Engineer: The target is the bacterial mRNA interferase RelE: MTSSRKPAEPTEYALEFNAQALKEWGKLGSTIQLQFARKLKERLENPRVEADKLRDMPNCYKIKLRSIGYRLVYEVIDSRLVVTVIAVGKRERSKVYGRAANRL

The starting nanobody, numbered sequentially along its chain, is: QVQLVESGGGMVQPGGSLRLSCAASGFAFMLRYMSWVRRAPGKGPEWVSTIYWYDGSTNYADSVKGRFTISRDNAKNTLYLQMNSLKPEDTALYYCAAHSGNRGSEHWGQGTQVTVSS

The predicted pose of the binder on its target:
């Protein structure tokens, strides 16, 4: 594209959002968004974190914001090298996990 | 839907300055790396600068290093390019681009014209 090449993406996986998850992300406060952003950066280098694998949703994993009760659920799509955020929000009796399961 | 709208272009004399803006909507702006790309008359696209979301780091084409500064404001969903010490060879249509990764989609604005002439 240019006389100098654009630097390669440092993470192997691209990050995408389900349309409903994007709306949920937009409702988060900026402090919560920043905390999730830091964790997502780490997961894009190594997205299959066994300790956070969701039992009943294949290829799905969670990120928890431990002290404030927020959860983010993502799906790993190895064939496309994509991590897709499928739900995010405050954990209210597992509502975020139910929303994620319905969006798969 | 993704929208990228550039503004701030215009005519300027050599040695002058301009600040370009790119207003973004329809995606998680804070989680996308953003670039400026320019197209001079009769030439193909030339990458100018990229800002990464995950650490805020920046990178520049050799032709603009030291003169141009890319920045972003996540609260306003806006990307900026401060262009100083402009030269006639900087004359181009400047595009804002949003990237989702090496294999992901690219989205482009319509561009804003920068003309540097004496």
């Amino acid at each position: 594209m240019t006389s100098s090449r654009k630097p390669a993406e440092p993470t192997e996986y691209a990050l995408e959002f389900n349309a409903q998850a994007l709306k949920e992300w937009g409702k988060l406060g900026s402090t919560i968004q920043l905390q999730f952003a830091r964790k997502l950066k780490e997961r894009l280098e190594n997205p299959r974190v066994e300790a956070d694998k969701l039992r009943d949703m294949p290829n799905c994993y969670k990120i928890k914001l431990r002290s404030i009760g927020y959860r983010l659920v993502y799906e790993v799509i190895d064939s496309r090298l994509v991590v897709t955020v499928i739900a995010v929000g405050k954990r209210e009796r597992s509502k975020v996990y139910g929303r994620a399961a319905n969006r798969l | 839907q993704v929208q990228l709208v550039e503004s701030g272009g215009g005519m300027v004399q050599p040695g002058g300055s301009l600040r370009l803006s790119c207003a973004a909507s329809g995606f998680a702006f804070m989680l996308r790396y953003m670039s400026w790309v320019r197209r001079a008359p009769g030439k193909g696209p030339e990458w100018v600068s990229t800002i990464y979301w995950y650490d805020g780091s920046t990178n520049y084409a050799d032709s603009v290093k030291g003169r141009f500064t890319i920045s972003r404001d996540n609260a306003k969903n806006t990307l900026y390019l401060q262009m100083n010490s402009l030269k006639p060879e900087d004359t181009a249509l400047y595009y804002c681009a949003a990237h989702s990764g090496n294999r992901g989609s690219e989205h482009w604005g319509q561009g804003t014209q920068v003309t540097v002439s004496s």

Analyst: All structures and binding effects discussed here are predictions, and none has been measured.

Engineer: The first mutant is G26W, in the binder's CDR1, where Gly26 only grazes target Leu22. What does tryptophan do there?

Analyst: It is predicted to destabilize the complex severely, so the starting design remains the incumbent, our best so far. Trp26 still only grazes Leu22. Binder Tyr33 gains a hydrogen bond to target Glu12, while binder Tyr54 and His99 lose their packing against target Pro10 and Lys6, respectively. The loop may need glycine's small size or backbone freedom.

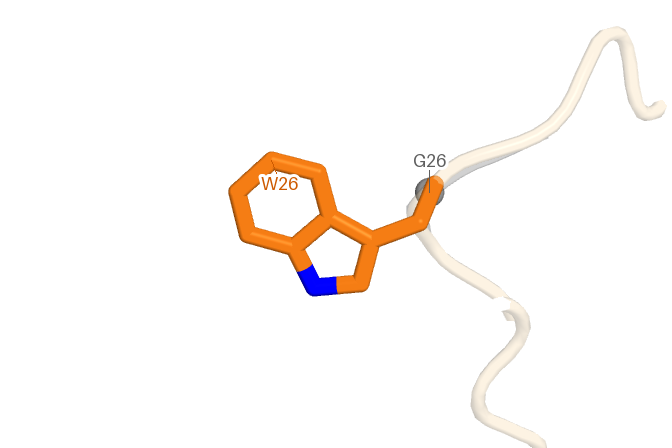
G26W is shown with the old residue gray and the new one orange; target residues, blue in other close-ups, are too distant to be drawn. Each close-up shows one of several predicted models, with close polar atoms joined by dashes; the text counts only contacts that most of the models share.

Engineer: What about Y33S? Tyr33, in CDR1, rests against target Glu9.

Analyst: Predicted affinity is higher, and this mutant becomes the incumbent. Ser33 has no steady target contact, but the binder shifts. Its Tyr52 now meets target Lys41, while its Trp47, Trp53 and Tyr54 lose target Pro7, Leu44 and Pro10, respectively. Removing the ring may let the binder settle more comfortably, though the contacts alone don't explain the gain.

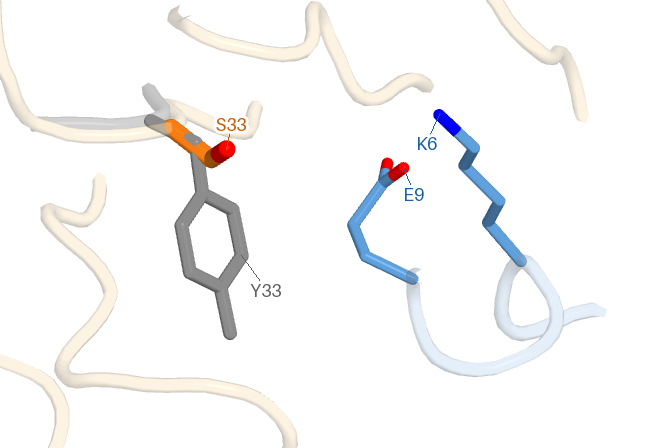
Y33S is shown with target Lys6 and Glu9.

Engineer: In this incumbent, Arg103 of CDR3 has no lasting contact with the target. How does R103F fare?

Analyst: It is computed to be strongly unfavorable. Phe103 reaches target Leu81, but the pose moves and binder Tyr52 loses target Lys41. A new hydrophobic contact apparently cannot make up for replacing arginine, which may suit this loop's surroundings better.

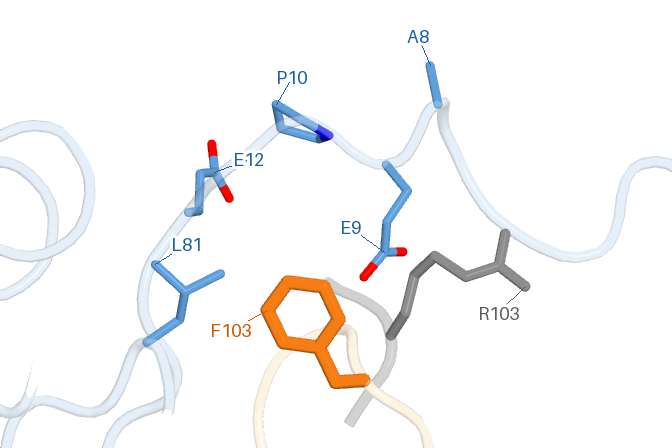
R103F is shown with target Ala8, Glu9, Pro10, Glu12 and Leu81.

Engineer: Tyr52, in CDR2, hydrogen-bonds to target Glu12 and lies against target Lys41. What happens with Y52R?

Analyst: Predicted affinity is essentially unchanged, so the incumbent stays. Arg52 exchanges those contacts for a salt bridge to target Glu9. That looks like an even trade, suggesting that the tyrosine's contacts are replaceable.

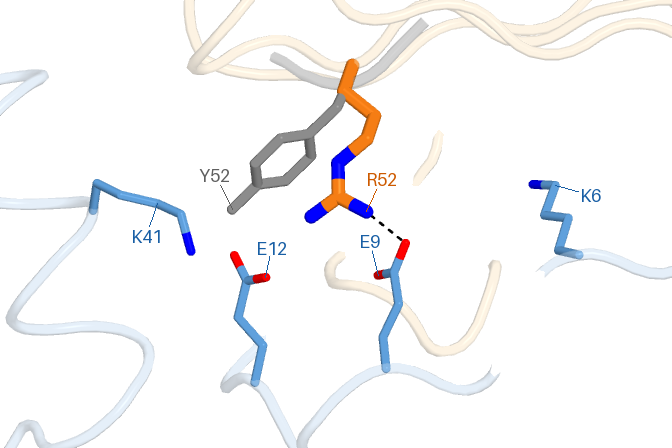
Y52R is shown with target Lys6, Glu9, Glu12 and Lys41.

Engineer: Its CDR2 neighbor Trp53 also hydrogen-bonds to target Glu12 and leans on target Lys41. What does W53M do?

Analyst: Predicted affinity is far lower. No reliable binding arrangement emerges, so there are no new contacts to interpret. A flexible methionine probably cannot replace the broad, rigid indole ring, and it lacks the ring's hydrogen-bond donor.

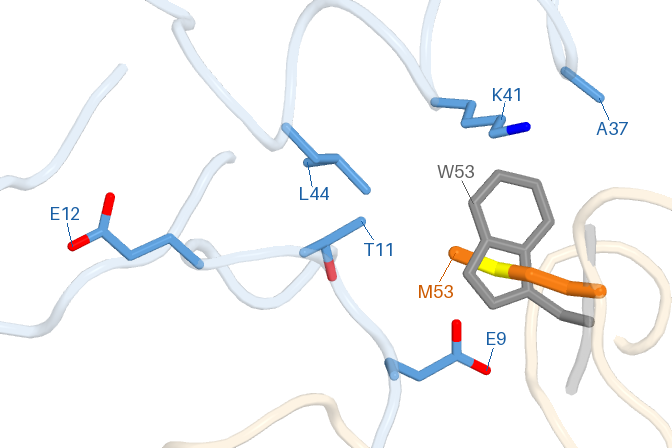
W53M is shown with target Glu9, Thr11, Glu12, Ala37, Lys41 and Leu44.

Engineer: Next is Y54F+R103F. Tyr54, in CDR2, touches Arg38 and Lys41 on a target helix, while binder Arg103 has no steady partner.

Analyst: The pair is predicted to destabilize the complex. Phe54 keeps only Lys41, Phe103 finds no steady contact, and the shifted binder loses the contact between its Tyr52 and target Lys41. The penalty is smaller than for R103F alone, so Y54F may soften it, but its effect on the incumbent by itself is unknown.

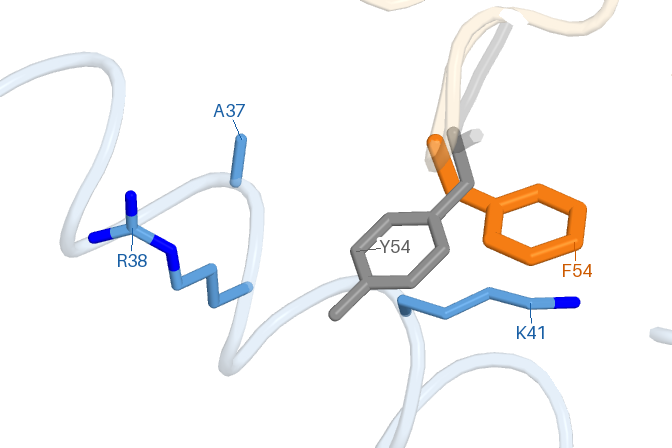
The Y54F substitution is shown with target Ala37, Arg38 and Lys41.

Engineer: Ala28, in CDR1, sits against Phe17 on a target strand. How about A28S?

Analyst: That substitution is computed to be highly unfavorable, and the binder can no longer be placed with confidence. Serine adds only a hydroxyl, but burying it against an aromatic ring without a hydrogen-bond partner could be costly.

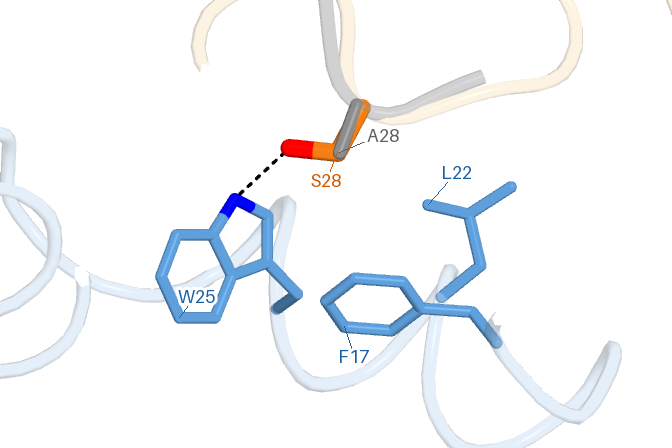
A28S is shown with target Phe17, Leu22 and Trp25.

Engineer: Back to binder Arg103, still without a steady target contact. What does R103L give?

Analyst: Lower predicted affinity. Leu103 finds no steady partner either, the pose shifts, and binder Tyr52 separates from target Lys41. Since leucine and phenylalanine both fall short, this position may prefer a charged, well-solvated side chain, although direct contacts don't show why.

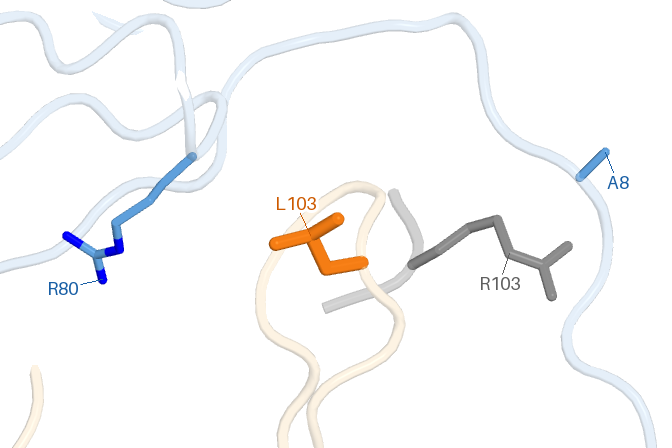
R103L is shown with target Ala8 and Arg80.

Engineer: Asn59, in CDR2, likewise has no persistent target contact in the incumbent. What about N59D?

Analyst: It is computed to be unfavorable. Asp59 stays unengaged as the binder moves. Binder Tyr54 gains a backbone hydrogen bond with target Lys41, while binder Tyr52 loses its contact with that lysine. The cause is unclear, though added negative charge may be unwelcome near the target loop carrying Glu9 and Glu12.

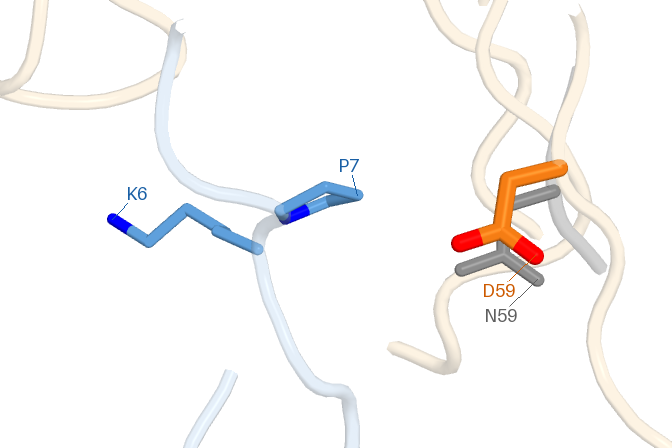
N59D is shown with target Lys6 and Pro7.

Engineer: Now L31R+Y54K. Leu31, in CDR1, nestles among target Leu15, Phe17, Trp25 and Ala37, and binder Tyr54 lies along target Arg38 and Lys41.

Analyst: Together they are predicted to destabilize the complex greatly, leaving no dependable pose. Arg31 would push a charge into a hydrophobic patch, and Lys54 would face positive side chains. Either could do harm, and this mutant cannot separate them.

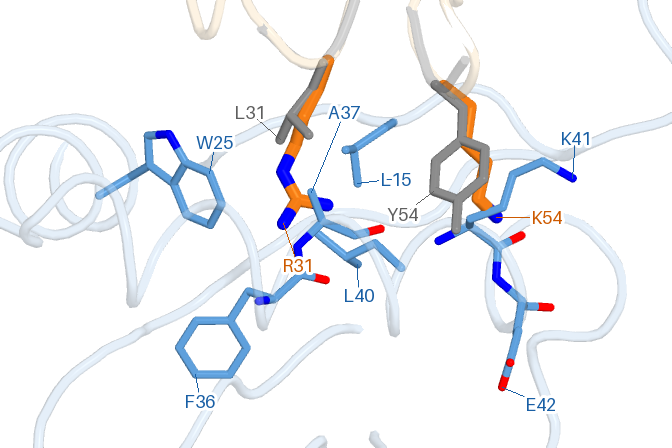
L31R+Y54K is laid onto the earlier design's pose, with target Leu15, Trp25, Phe36, Ala37, Leu40, Lys41 and Glu42.

Engineer: Met30, in CDR1, contacts target Trp25, Gln33 and Leu34. How does M30I compare?

Analyst: Its predicted affinity is lower. Ile30 touches the same residues, but the pose changes. Binder Leu31 gains target Leu40, binder Trp47 regains target Pro7, and binder Ser33 hydrogen-bonds to target Glu9, while binder Tyr52 loses target Lys41. These contacts don't account for the decline. Perhaps branched isoleucine fits less easily than flexible methionine.

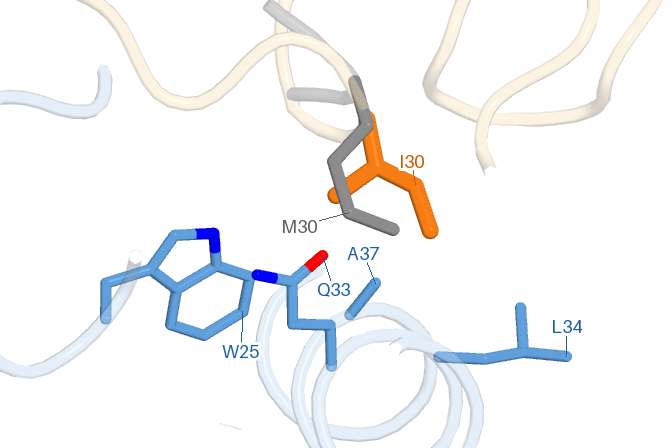
M30I is shown with target Trp25, Gln33, Leu34 and Ala37.

Engineer: What about Y54E, where the binder's tyrosine rests on target Arg38 and Lys41?

Analyst: It is predicted to destabilize the complex. Glu54 still touches Lys41 and makes a backbone hydrogen bond with it, but loses Arg38 and forms no salt bridge. The pose shifts, and binder Tyr52 also leaves Lys41. Complementary charge seems a poor replacement for a ring lying along those long side chains.

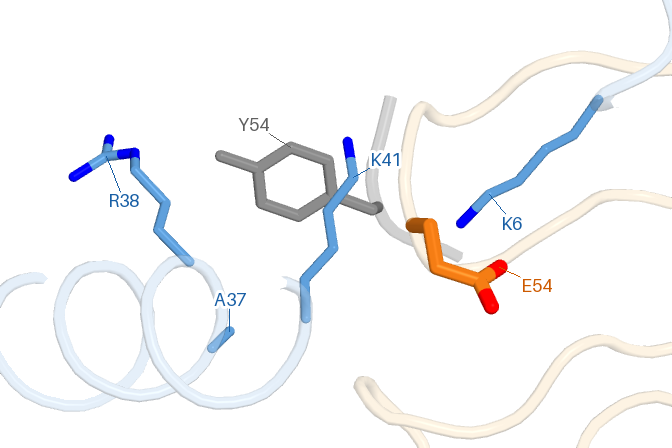
Y54E is shown with target Lys6, Ala37, Arg38 and Lys41.

Engineer: Y52L replaces the binder tyrosine that hydrogen-bonds to target Glu12 and touches target Lys41. What is the result?

Analyst: It is computed to be favorable, so the incumbent now carries Y33S+Y52L. Leu52 only brushes target Glu9 and Pro10. As the pose shifts, however, binder Ser33 hydrogen-bonds to Glu9, and binder Trp47 and Thr50 settle against target Pro7. The benefit probably comes from letting these neighbors engage the target's N-terminal loop. It also suggests that losing the tyrosine's contact with Lys41 does not by itself explain the earlier setbacks.

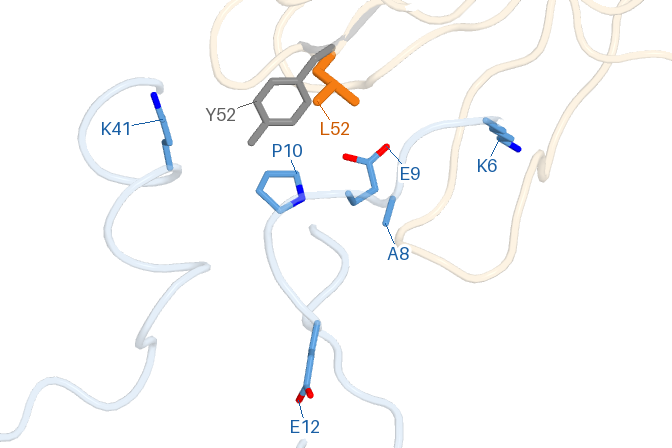
Y52L is shown with target Lys6, Ala8, Glu9, Pro10, Glu12 and Lys41.

Engineer: Binder Met30 still lies against target Trp25, Gln33 and Leu34. What does M30S do?

Analyst: Predicted affinity is much lower. Ser30 holds none of those contacts, and is presumably too short and polar to cover that surface. Together with the isoleucine result, this points to a need for both nonpolar bulk and a suitable shape.

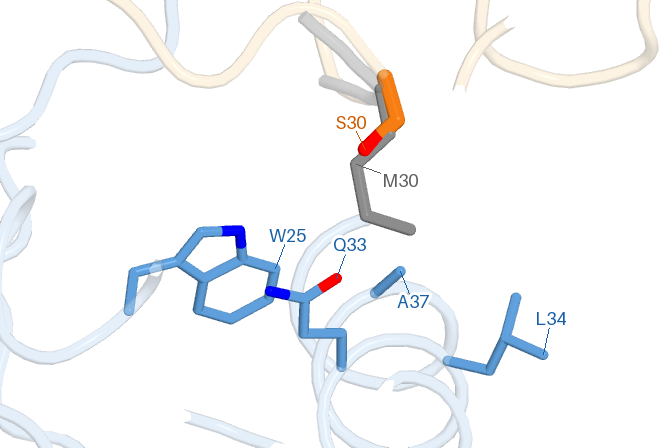
M30S is shown with target Trp25, Gln33, Leu34 and Ala37.

Engineer: Consider R32Y+N102R. Arg32, in CDR1, currently has no steady contact. Asn102, in CDR3, touches target Ala8 and Glu9 and hydrogen-bonds to the backbone of target Glu9 and Thr11.

Analyst: This pair is predicted to stabilize the complex, and both substitutions join the incumbent. Tyr32 hydrogen-bonds to the backbone of target Leu15. Arg102 lies along target Glu9, Thr11 and Glu12, hydrogen-bonds to the target backbone at Glu9 and Pro10, and pairs backbone to backbone with Thr11. It also forms salt bridges with target Glu12 and Glu45.

Nearby, binder Ser100 gains contact with target Ala14 and a hydrogen bond to the Leu15 backbone, while binder Tyr54 loses a backbone hydrogen bond with target Lys41. Arginine's reach and charge plausibly suit the acidic patch, and tyrosine may help secure the strand, but neither substitution can be credited alone.

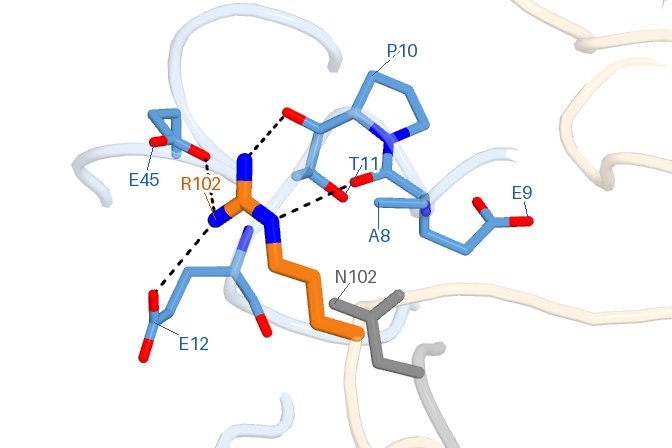
The N102R substitution is shown with target Ala8, Glu9, Pro10, Thr11, Glu12 and Glu45.

Engineer: Binder Asn59 now rests against target Pro7. How does N59S fare?

Analyst: It is computed to be about neutral, and the incumbent keeps asparagine. Ser59 preserves the Pro7 contact, which suggests that either small, uncharged polar residue can serve.

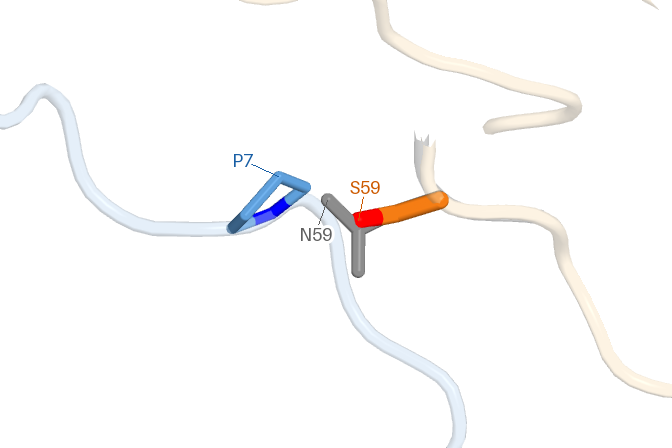
N59S is shown with target Pro7.

Engineer: Which design comes out best overall?

Analyst: The one carrying R32Y+Y33S+Y52L+N102R. Its predicted affinity is far higher than the starting design's, and its interface is modelled with confidence. Its sequence is: QVQLVESGGGMVQPGGSLRLSCAASGFAFMLYSMSWVRRAPGKGPEWVSTILWYDGSTNYADSVKGRFTISRDNAKNTLYLQMNSLKPEDTALYYCAAHSGRRGSEHWGQGTQVTVSS

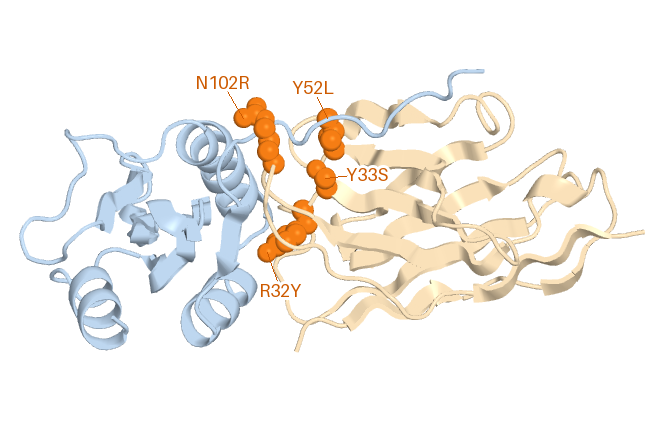
The final complex is shown with the target pale blue, the binder pale orange and the side chains that differ from the start as orange spheres.

Engineer: What does this target want from a binder?

Analyst: The predictions favor a closely fitted, nonpolar CDR1. Binder Ala28 meets target Phe17, binder Met30 covers target Trp25, Gln33 and Leu34, and binder Leu31 fills the patch formed by target Leu15, Phe17, Trp25 and Ala37. In CDR2, they favor aromatic Trp53 and Tyr54 against the target helix around Lys41.

Along the target's N-terminal loop, they favor smaller residues than tyrosine at binder positions 33 and 52, namely serine and leucine, with framework Trp47 covering target Ser4 through Pro7 and binder Glu106 pairing with target Lys6. Binder Tyr32 and Arg102 are favored together, reaching the target's backbone and its Glu12 and Glu45.

On the binder, the predictions argue against tryptophan at 26, serine at 28 or 30, isoleucine at 30, methionine at 53, acidic residues at 54 or 59, positive charges at 31 and 54 together, and hydrophobic replacements for Arg103. They favor preserving the hydrophobic fit while building polar contacts around it.